Researcher: The target is a DUF1667 domain-containing protein from Thermotogota, possibly just one domain of it. Its binding site spans helices, strands and loops, with hydrophobic patches among charged side chains.

Target sequence: MKGHITCVLCPLGCRISISEKNGEYKIEGNRCPRGKQYAIDELVSPKRVLTTNVKVVDGELELVSVKTSRPINKDIIINKMKEIKRVAVKAPVKVGDVIVEDLDGKGTALIATRNVRKRSE

The starting minibinder, 66 residues long: GDPDEALYADPDDYAIFVVELYYDYQKYGGGPREAREILREARRVLPRVKDPTIRKALERAIRDLQ

Here is the predicted structure of the unmutated complex.
């Protein structure tokens, strides 16, 4: 496995790489221990796209399906699901609508994956 | 903790999943087996659901599938 990332923890902006040889990871380009850990968290930590539902106000459906715009760390998923349950979005909702602009502090958006029309009346 | 407990530790989370199954069943179609399974799970979790919007969605699913 191999990957690259630019560390954003300080103005130096280290370009950090990770590679795997014989079952061991090698991290290069960091200038401090925090940069090394940042690279591990971003490039190696288990991640998945979070899919769930958000409450809809005045919608034909009570919930709308959503997904994260990119995979997020599995370690934070339970807490993010709690946060998402507190969110409500007003109908209409269109596929692609950004429901939350930055869920994880790293620019990951929560995006609607279905349409929900406003309730007739 | 217990993997099964982690998956269902918050009944509101499980209920959201069941409502999603019902929405997909209605939109894409499904057979009697899927309807019975959704209905069974909705009824099982309903007494434990705390959020009123999620509860309302489950109640609608039960009403429509029974």
């Amino acid at each position: 496995m191999k990957g690259h990332i630019t560390c954003v923890l300080c103005p130096l902006g280290c370009r950090i790489s990770i590679s795997e040889k014989n079952g061991e990871y090698k991290i290069e380009g960091n200038r401090c221990p925090r940069g090394k850990q940042y690279a591990i968290d971003e490039l190696v930590s288990p991640k998945r796209v979070l899919t769930t539902n958000v409450k809809v106000v005045d919608g034909e459906l009570e919930l709308v399906s959503v997904k994260t715009s990119r995979p997020i760390n599995k370690d934070i998923i339970i807490n993010k699901m709690k946060e998402i349950k507190r969110v409500a979005v007003k109908a209409p909702v269109k596929v692609g609508d950004v429901i939350v602009e930055d869920l994880d502090g790293k620019g990951t958006a929560l995006i609607a994956t279905r349409n929900v029309r406003k309730r007739s009346e | 903790g217990d993997p099964d407990e982690a998956l269902y530790a918050d009944p509101d989370d499980y209920a959201i999943f069941v409502v999603e199954l019902y929405y997909d069943y209605q939109k894409y179609g499904g057979g009697p087996r899927e309807a019975r399974e959704i209905l069974r799970e909705a009824r099982r979790v309903l007494p434990r659901v705390k959020d009123p919007t999620i509860r309302k969605a489950l109640e609608r699913a039960i009403r429509d599938l029974q």

How do they meet?

Modeller: Every complex here is a computed model, and every outcome is a prediction from it, not a measurement. Binder Ile16, Val19 and Tyr23 line one face of helix 2 and rest against the target. Around them, binder Asp10 and Asp13 pair with target Lys85, binder Asp24 with target Arg114, binder Asp51 with target Lys55, and binder Arg60 with target Glu62.

Researcher: Each step modifies the current lead, initially this binder. What do Asp10→Tyr, Tyr23→Met and Lys27→Tyr do?

Modeller: Predicted affinity decreases sharply. They remove a salt bridge to target Lys85 and a ring that lies on target Leu61 and Leu63, hydrogen bonding to the latter's backbone. Binder Lys27 only grazes target Arg114. The variant has no reliable placement, so its contacts are unknown.

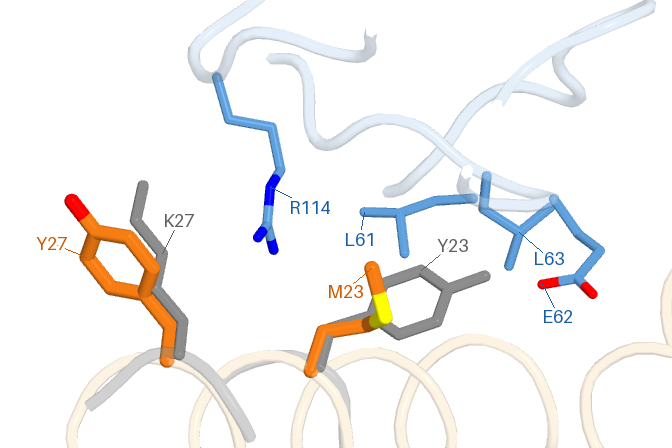
Tyr23→Met and Lys27→Tyr overlaid near target Leu61, Leu63 and Arg114, with old side chains gray, new ones orange and target residues blue. Each close-up shows one of several predicted models, with close polar atoms joined by dashes; the description keeps to bonds found in a majority of the models.

Researcher: And Asp10→Leu, Asp12→Lys and Asp24→Asn?

Modeller: They are computed to be strongly unfavorable. Salt bridges to target Lys85 and Arg114 go, and no dependable pose emerges. Stripping negative charge beside these basic residues is a plausible cause.

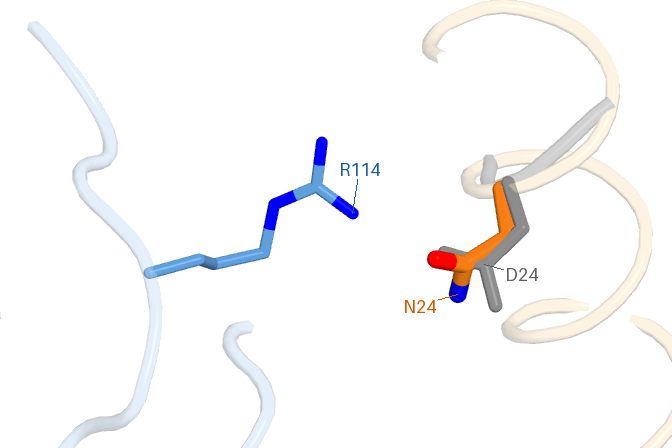
Asp24→Asn overlaid beside target Arg114.

Researcher: What about Asp13→Pro with Ile16→Val?

Modeller: The pair is predicted to diminish binding. The original residues touch target Met81, Asn53 and Lys85; the new arrangement is uncertain. Proline cannot keep the salt bridge, and valine may reach less far.

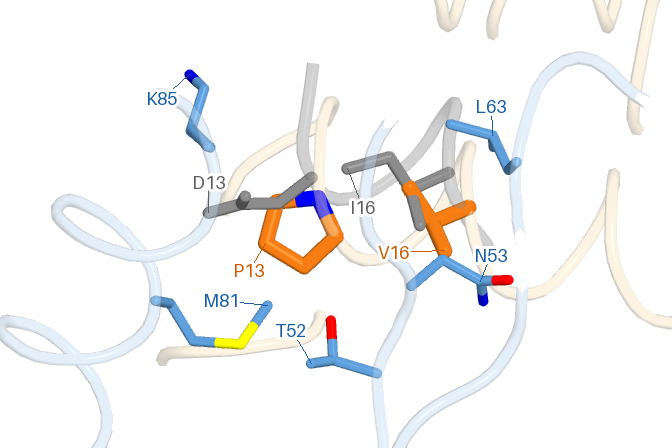
Asp13→Pro and Ile16→Val near target Asn53, Met81 and Lys85.

Researcher: Tyr23→Val with Lys27→Tyr?

Modeller: Predicted affinity decreases greatly, leaving the pose unresolved. Valine probably cannot cover target Leu61 and Leu63 as the ring does, and it has no hydroxyl.

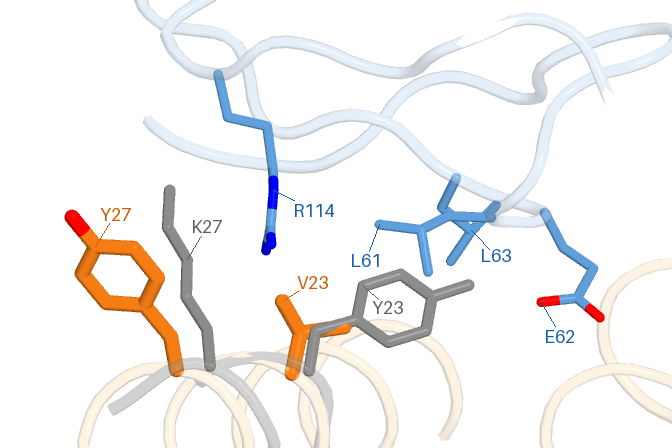
Tyr23→Val and Lys27→Tyr overlaid near target Leu61, Leu63 and Arg114.

Researcher: And Tyr23→Trp alone?

Modeller: This is computed to be highly unfavorable, with no trustworthy pose. Aromaticity seems insufficient: the site at target Leu63 may need tyrosine's particular shape and hydrogen bond. The starting design remains the current lead.

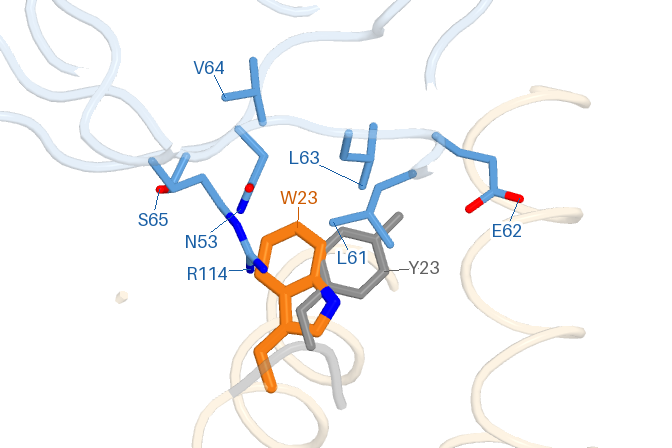
Tyr23→Trp near target Leu61, Glu62 and Leu63.

Researcher: How about Val18→Ile and Glu20→Arg?

Modeller: They are predicted to boost binding, and both carry forward. Binder Glu20 only brushes target Asn53, whereas the longer arginine rests on target Thr51. Position 18 makes no lasting target contact either way, though an internal effect is possible.

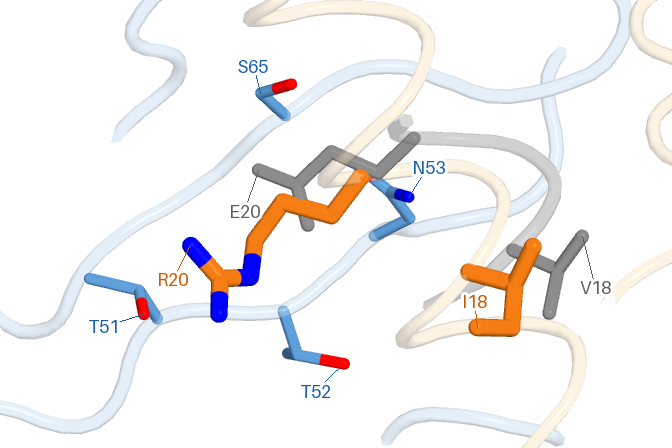
Val18→Ile and Glu20→Arg with target Thr51 and Asn53.

Researcher: Pro3→Leu with Asp13→Asn?

Modeller: Predicted affinity increases, making this the current lead. Proline has no steady partner, but leucine nestles against target Arg48, Lys74, Ile77 and Ile78, plausibly burying hydrophobic surface. Binder Asn13 hydrogen bonds to target Lys85 in place of a salt bridge. Some contacts with target Thr51 and Asn53 lapse, and neither replacement can be credited alone.

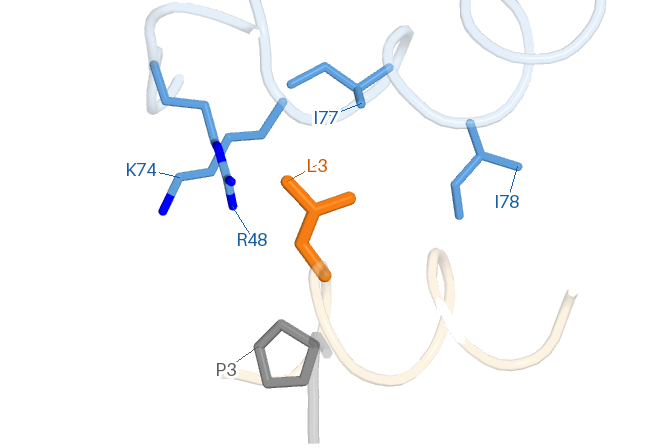
Pro3→Leu beside target Arg48, Lys74, Ile77 and Ile78.

Researcher: What follows from Val19→Met and Tyr23→Lys?

Modeller: They are predicted to diminish binding severely. Both original residues contact target Leu63, a hydrophobic surface that probably suits charged lysine poorly. The variant cannot be placed with confidence.

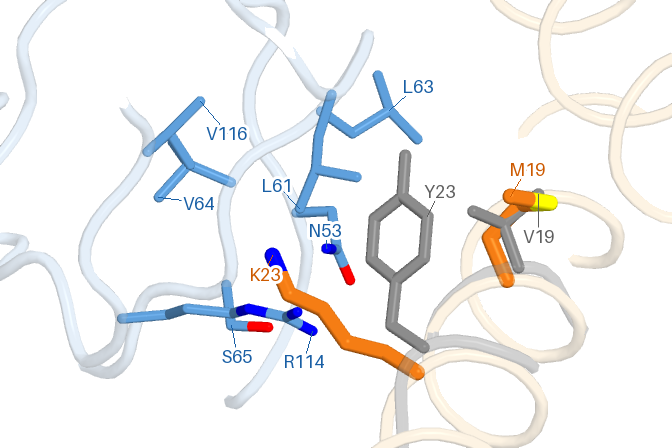
Val19→Met and Tyr23→Lys overlaid near target Leu61 and Leu63.

Researcher: Leu3→Tyr and Ala57→Tyr?

Modeller: This step is computed to be very unfavorable. Binder Leu3 fits against target Ile77 and Ile78, and binder Ala57 against target Glu62 and Leu63. Rings could crowd either spot, but no credible pose shows which.

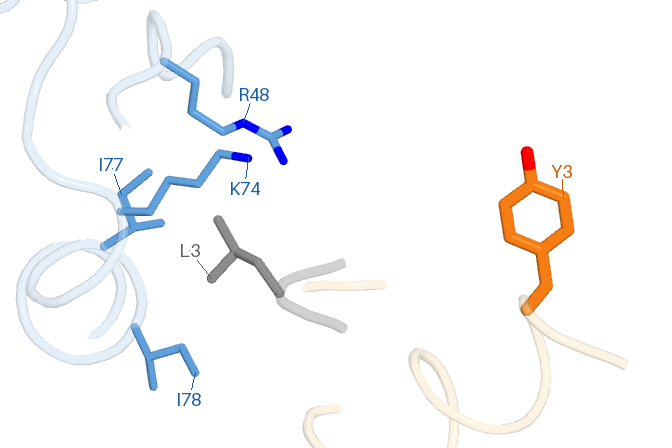
Leu3→Tyr overlaid near target Ile77 and Ile78.

Researcher: And Arg20→Asn with Tyr23→Leu?

Modeller: Predicted affinity decreases steeply. Leucine merely skims target Leu61 and Arg114, losing tyrosine's packing and its bond to the target backbone. Position 20 touches only lightly before and after, so the lost tyrosine seems the likelier cause.

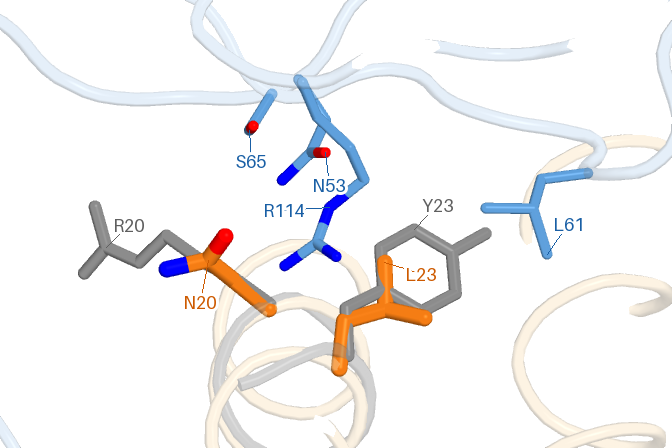
Arg20→Asn and Tyr23→Leu overlaid near target Asn53, Leu61 and Arg114.

Researcher: What about Asp4→Pro and Arg20→Thr?

Modeller: They are computed to be unfavorable. Threonine gains a hydrogen bond to target Asn53, but proline trades a salt bridge with target Arg48 for contact with target Lys74. Binder Leu3 also leaves target Lys74, Ile77 and Ile78, and these losses may outweigh the gain.

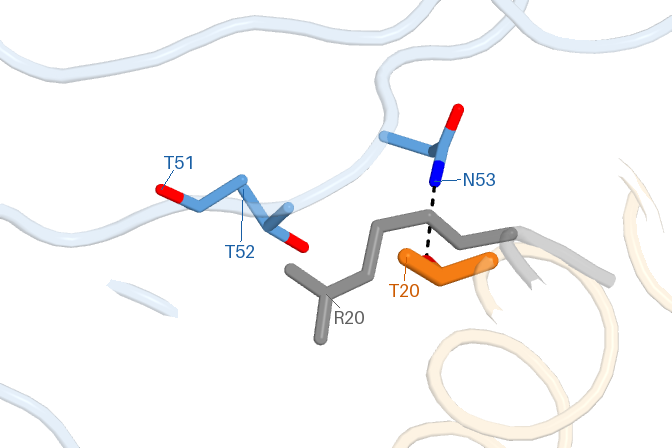
Arg20→Thr near target Thr51, Thr52 and Asn53.

Researcher: Asp2→Pro by itself?

Modeller: It is predicted to boost binding and is kept. Aspartate has no stable target contact, and proline just grazes target Ile5 and Glu42, so these contacts do not explain the gain.

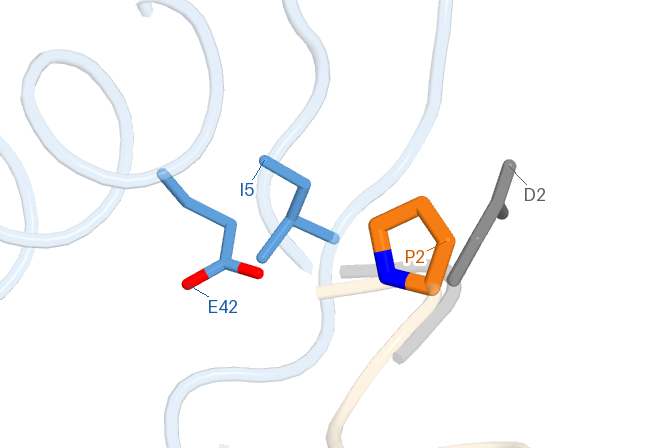
Asp2→Pro overlaid near target Ile5 and Glu42.

Researcher: Asp4→Ile with Arg33→Trp?

Modeller: Predicted affinity decreases substantially. Isoleucine touches target Glu42 but forfeits aspartate's salt bridge to target Arg48 and hydrogen bond to target Tyr38; binder Leu3 also loses that arginine. Position 33 meets target Leu12 either way, suggesting that the missing aspartate matters more.

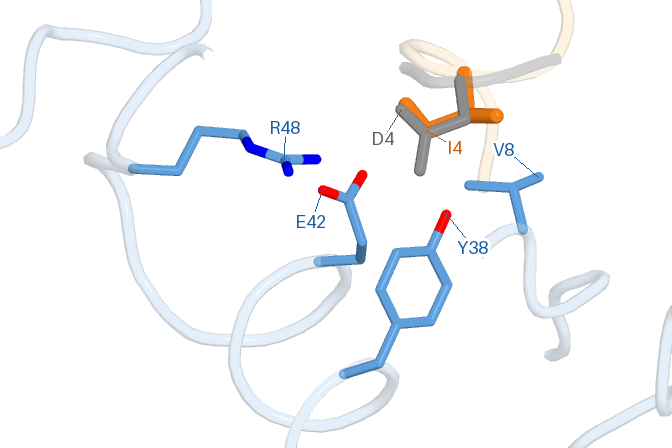
Asp4→Ile among target Val8, Tyr38, Glu42 and Arg48.

Researcher: How do Arg20→Asn, Leu21→Gln and Lys27→Gln fare?

Modeller: Together they are computed to be favorable, and join the current lead. Position 20 leaves target Thr51 to pack against and hydrogen bond with target Asn53, while position 21 releases target Pro11. Binder Gln27 hydrogen bonds to target Arg114, where a neutral amide plausibly suits better than positive lysine. Binder Tyr23 loses its backbone bond to that arginine but gains bonds to target Glu62.

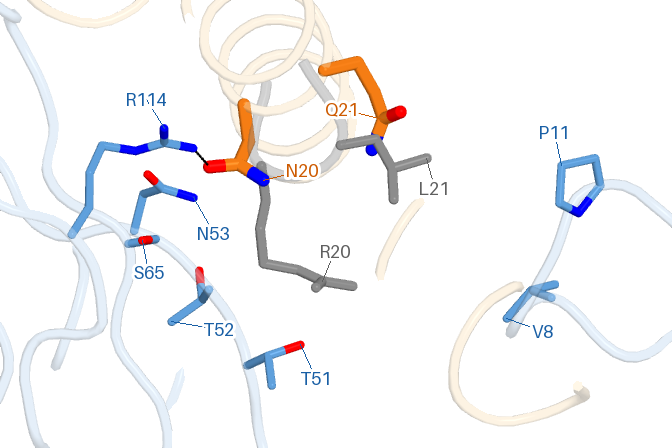
Arg20→Asn and Leu21→Gln with target Pro11, Thr51 and Asn53.

Researcher: And Asn20→Arg with Gln27→Lys?

Modeller: This partial reversal is predicted to diminish binding. Arginine reaches the backbone of target Thr52, but the amide bonds to target Asn53 and Arg114 vanish, as do those from binder Tyr23 to target Glu62. Since binder Gln21 stays, one or both reverted amides appear to matter.

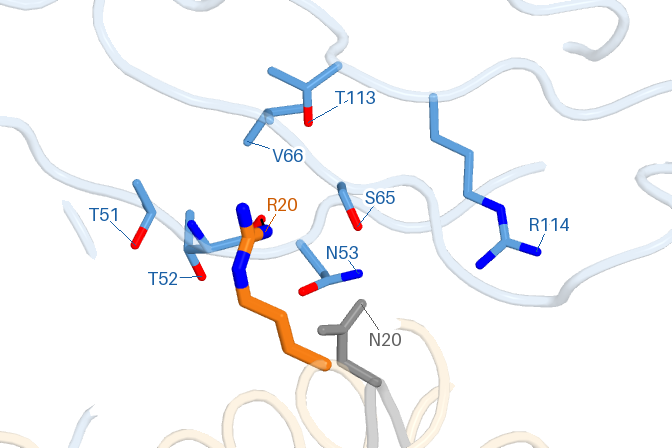
Asn20→Arg near target Thr52 and Asn53.

Researcher: What does Tyr23→Val do alone?

Modeller: Predicted affinity decreases sharply. Valine leans on target Arg114, abandoning the packing and hydrogen bonds along target Leu61, Glu62 and Leu63. Binder Asp24 loses its salt bridge and binder Asn20 its packing, suggesting that tyrosine also positions its neighbors.

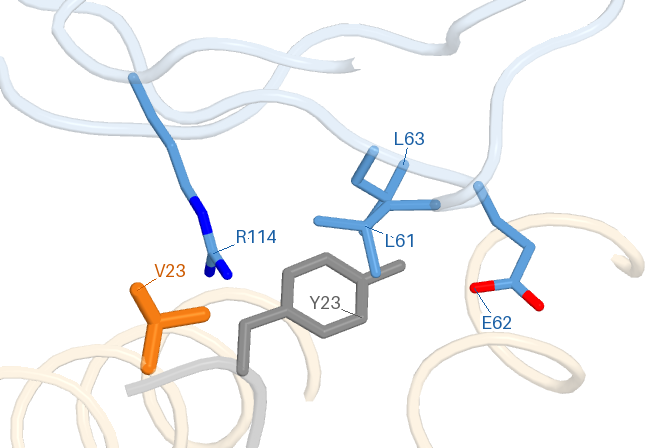
Tyr23→Val near target Leu61, Glu62, Leu63 and Arg114.

Researcher: Leu3→Phe with Ala57→Leu?

Modeller: They are computed to be strongly unfavorable, with no settled pose. Both add bulk, beside target Ile77 and Glu62 respectively. As with the earlier tyrosines here, crowding is possible at either position.

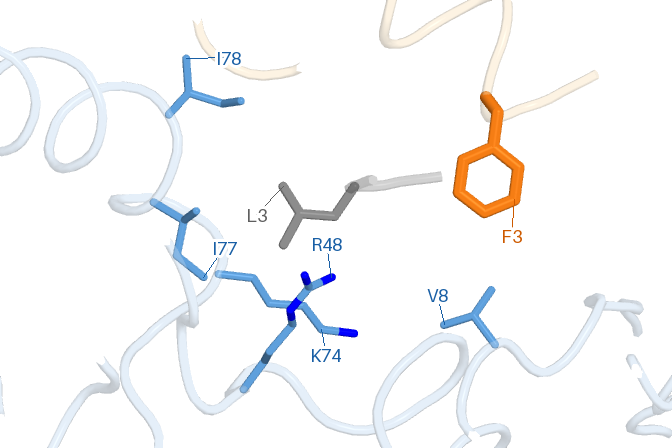
Leu3→Phe overlaid near target Arg48, Ile77 and Ile78.

Researcher: And Val19→Leu, Tyr23→Leu and Pro32→Ala?

Modeller: They are predicted to diminish binding greatly. Binder Leu19 scarcely meets target Leu63, where valine sits snugly, and binder Leu23 contacts target Arg114 instead of tyrosine's partners. Position 32 stays off the interface. New contacts at the binder's N-terminus apparently cannot compensate.

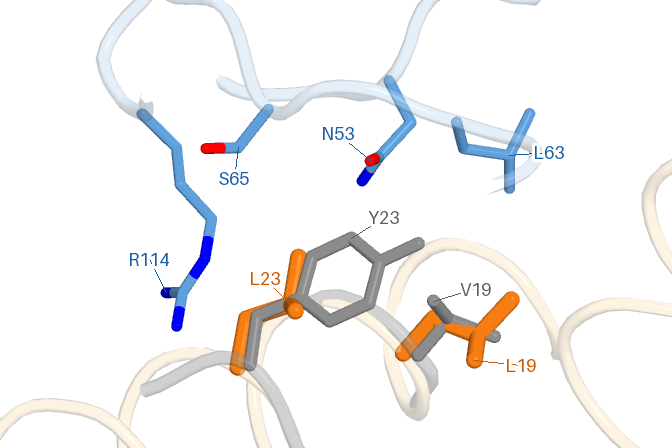
Val19→Leu and Tyr23→Leu overlaid near target Leu63 and Arg114.

Researcher: Which design is best overall?

Modeller: The one combining Asp2→Pro, Pro3→Leu, Asp13→Asn, Val18→Ile, Glu20→Asn, Leu21→Gln and Lys27→Gln. Its predicted affinity is far above the start's, and its interface is confidently modeled.

Its sequence: GPLDEALYADPDNYAIFIVNQYYDYQQYGGGPREAREILREARRVLPRVKDPTIRKALERAIRDLQ

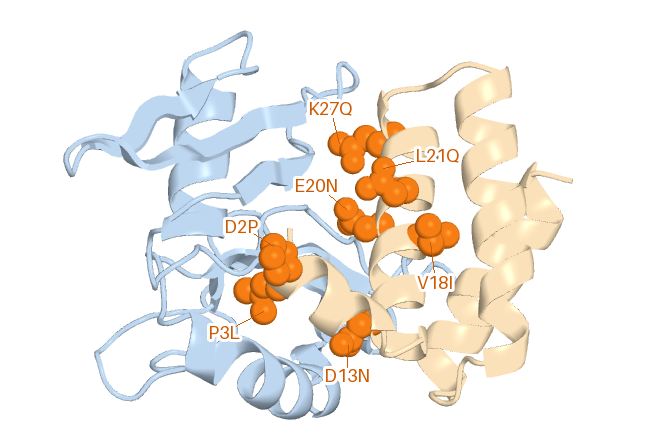
The final complex, with target pale blue, binder pale orange and side chains differing from the start as orange spheres.

Researcher: What does this target want from a binder?

Modeller: The predictions favor binder Tyr23 most clearly, covering target Leu61 and Leu63 while hydrogen bonding to Glu62 and the backbone there, with aliphatic binder Ile16 and Val19 alongside. They also favor binder Leu3 and Leu7 on the hydrophobic patch around target Ile77 and Ile78.

Around these, the preferred design offers acids to the target's basic residues: binder Asp4, Asp10, Asp24 and Asp51 meet target Arg48, Lys85, Arg114 and Lys55, respectively. Amides at binder positions 13, 20 and 27 hydrogen bond to target Lys85, Asn53 and Arg114, while binder Ala57 and Arg60 offer target Glu62 a small neighbor and a positive charge.

The predictions argue against replacing binder Tyr23, even with tryptophan. More tentatively, because those replacements come in groups, they discourage enlarging binder Leu3 and Ala57, putting proline at 13, or removing the acids at 4, 10 and 24.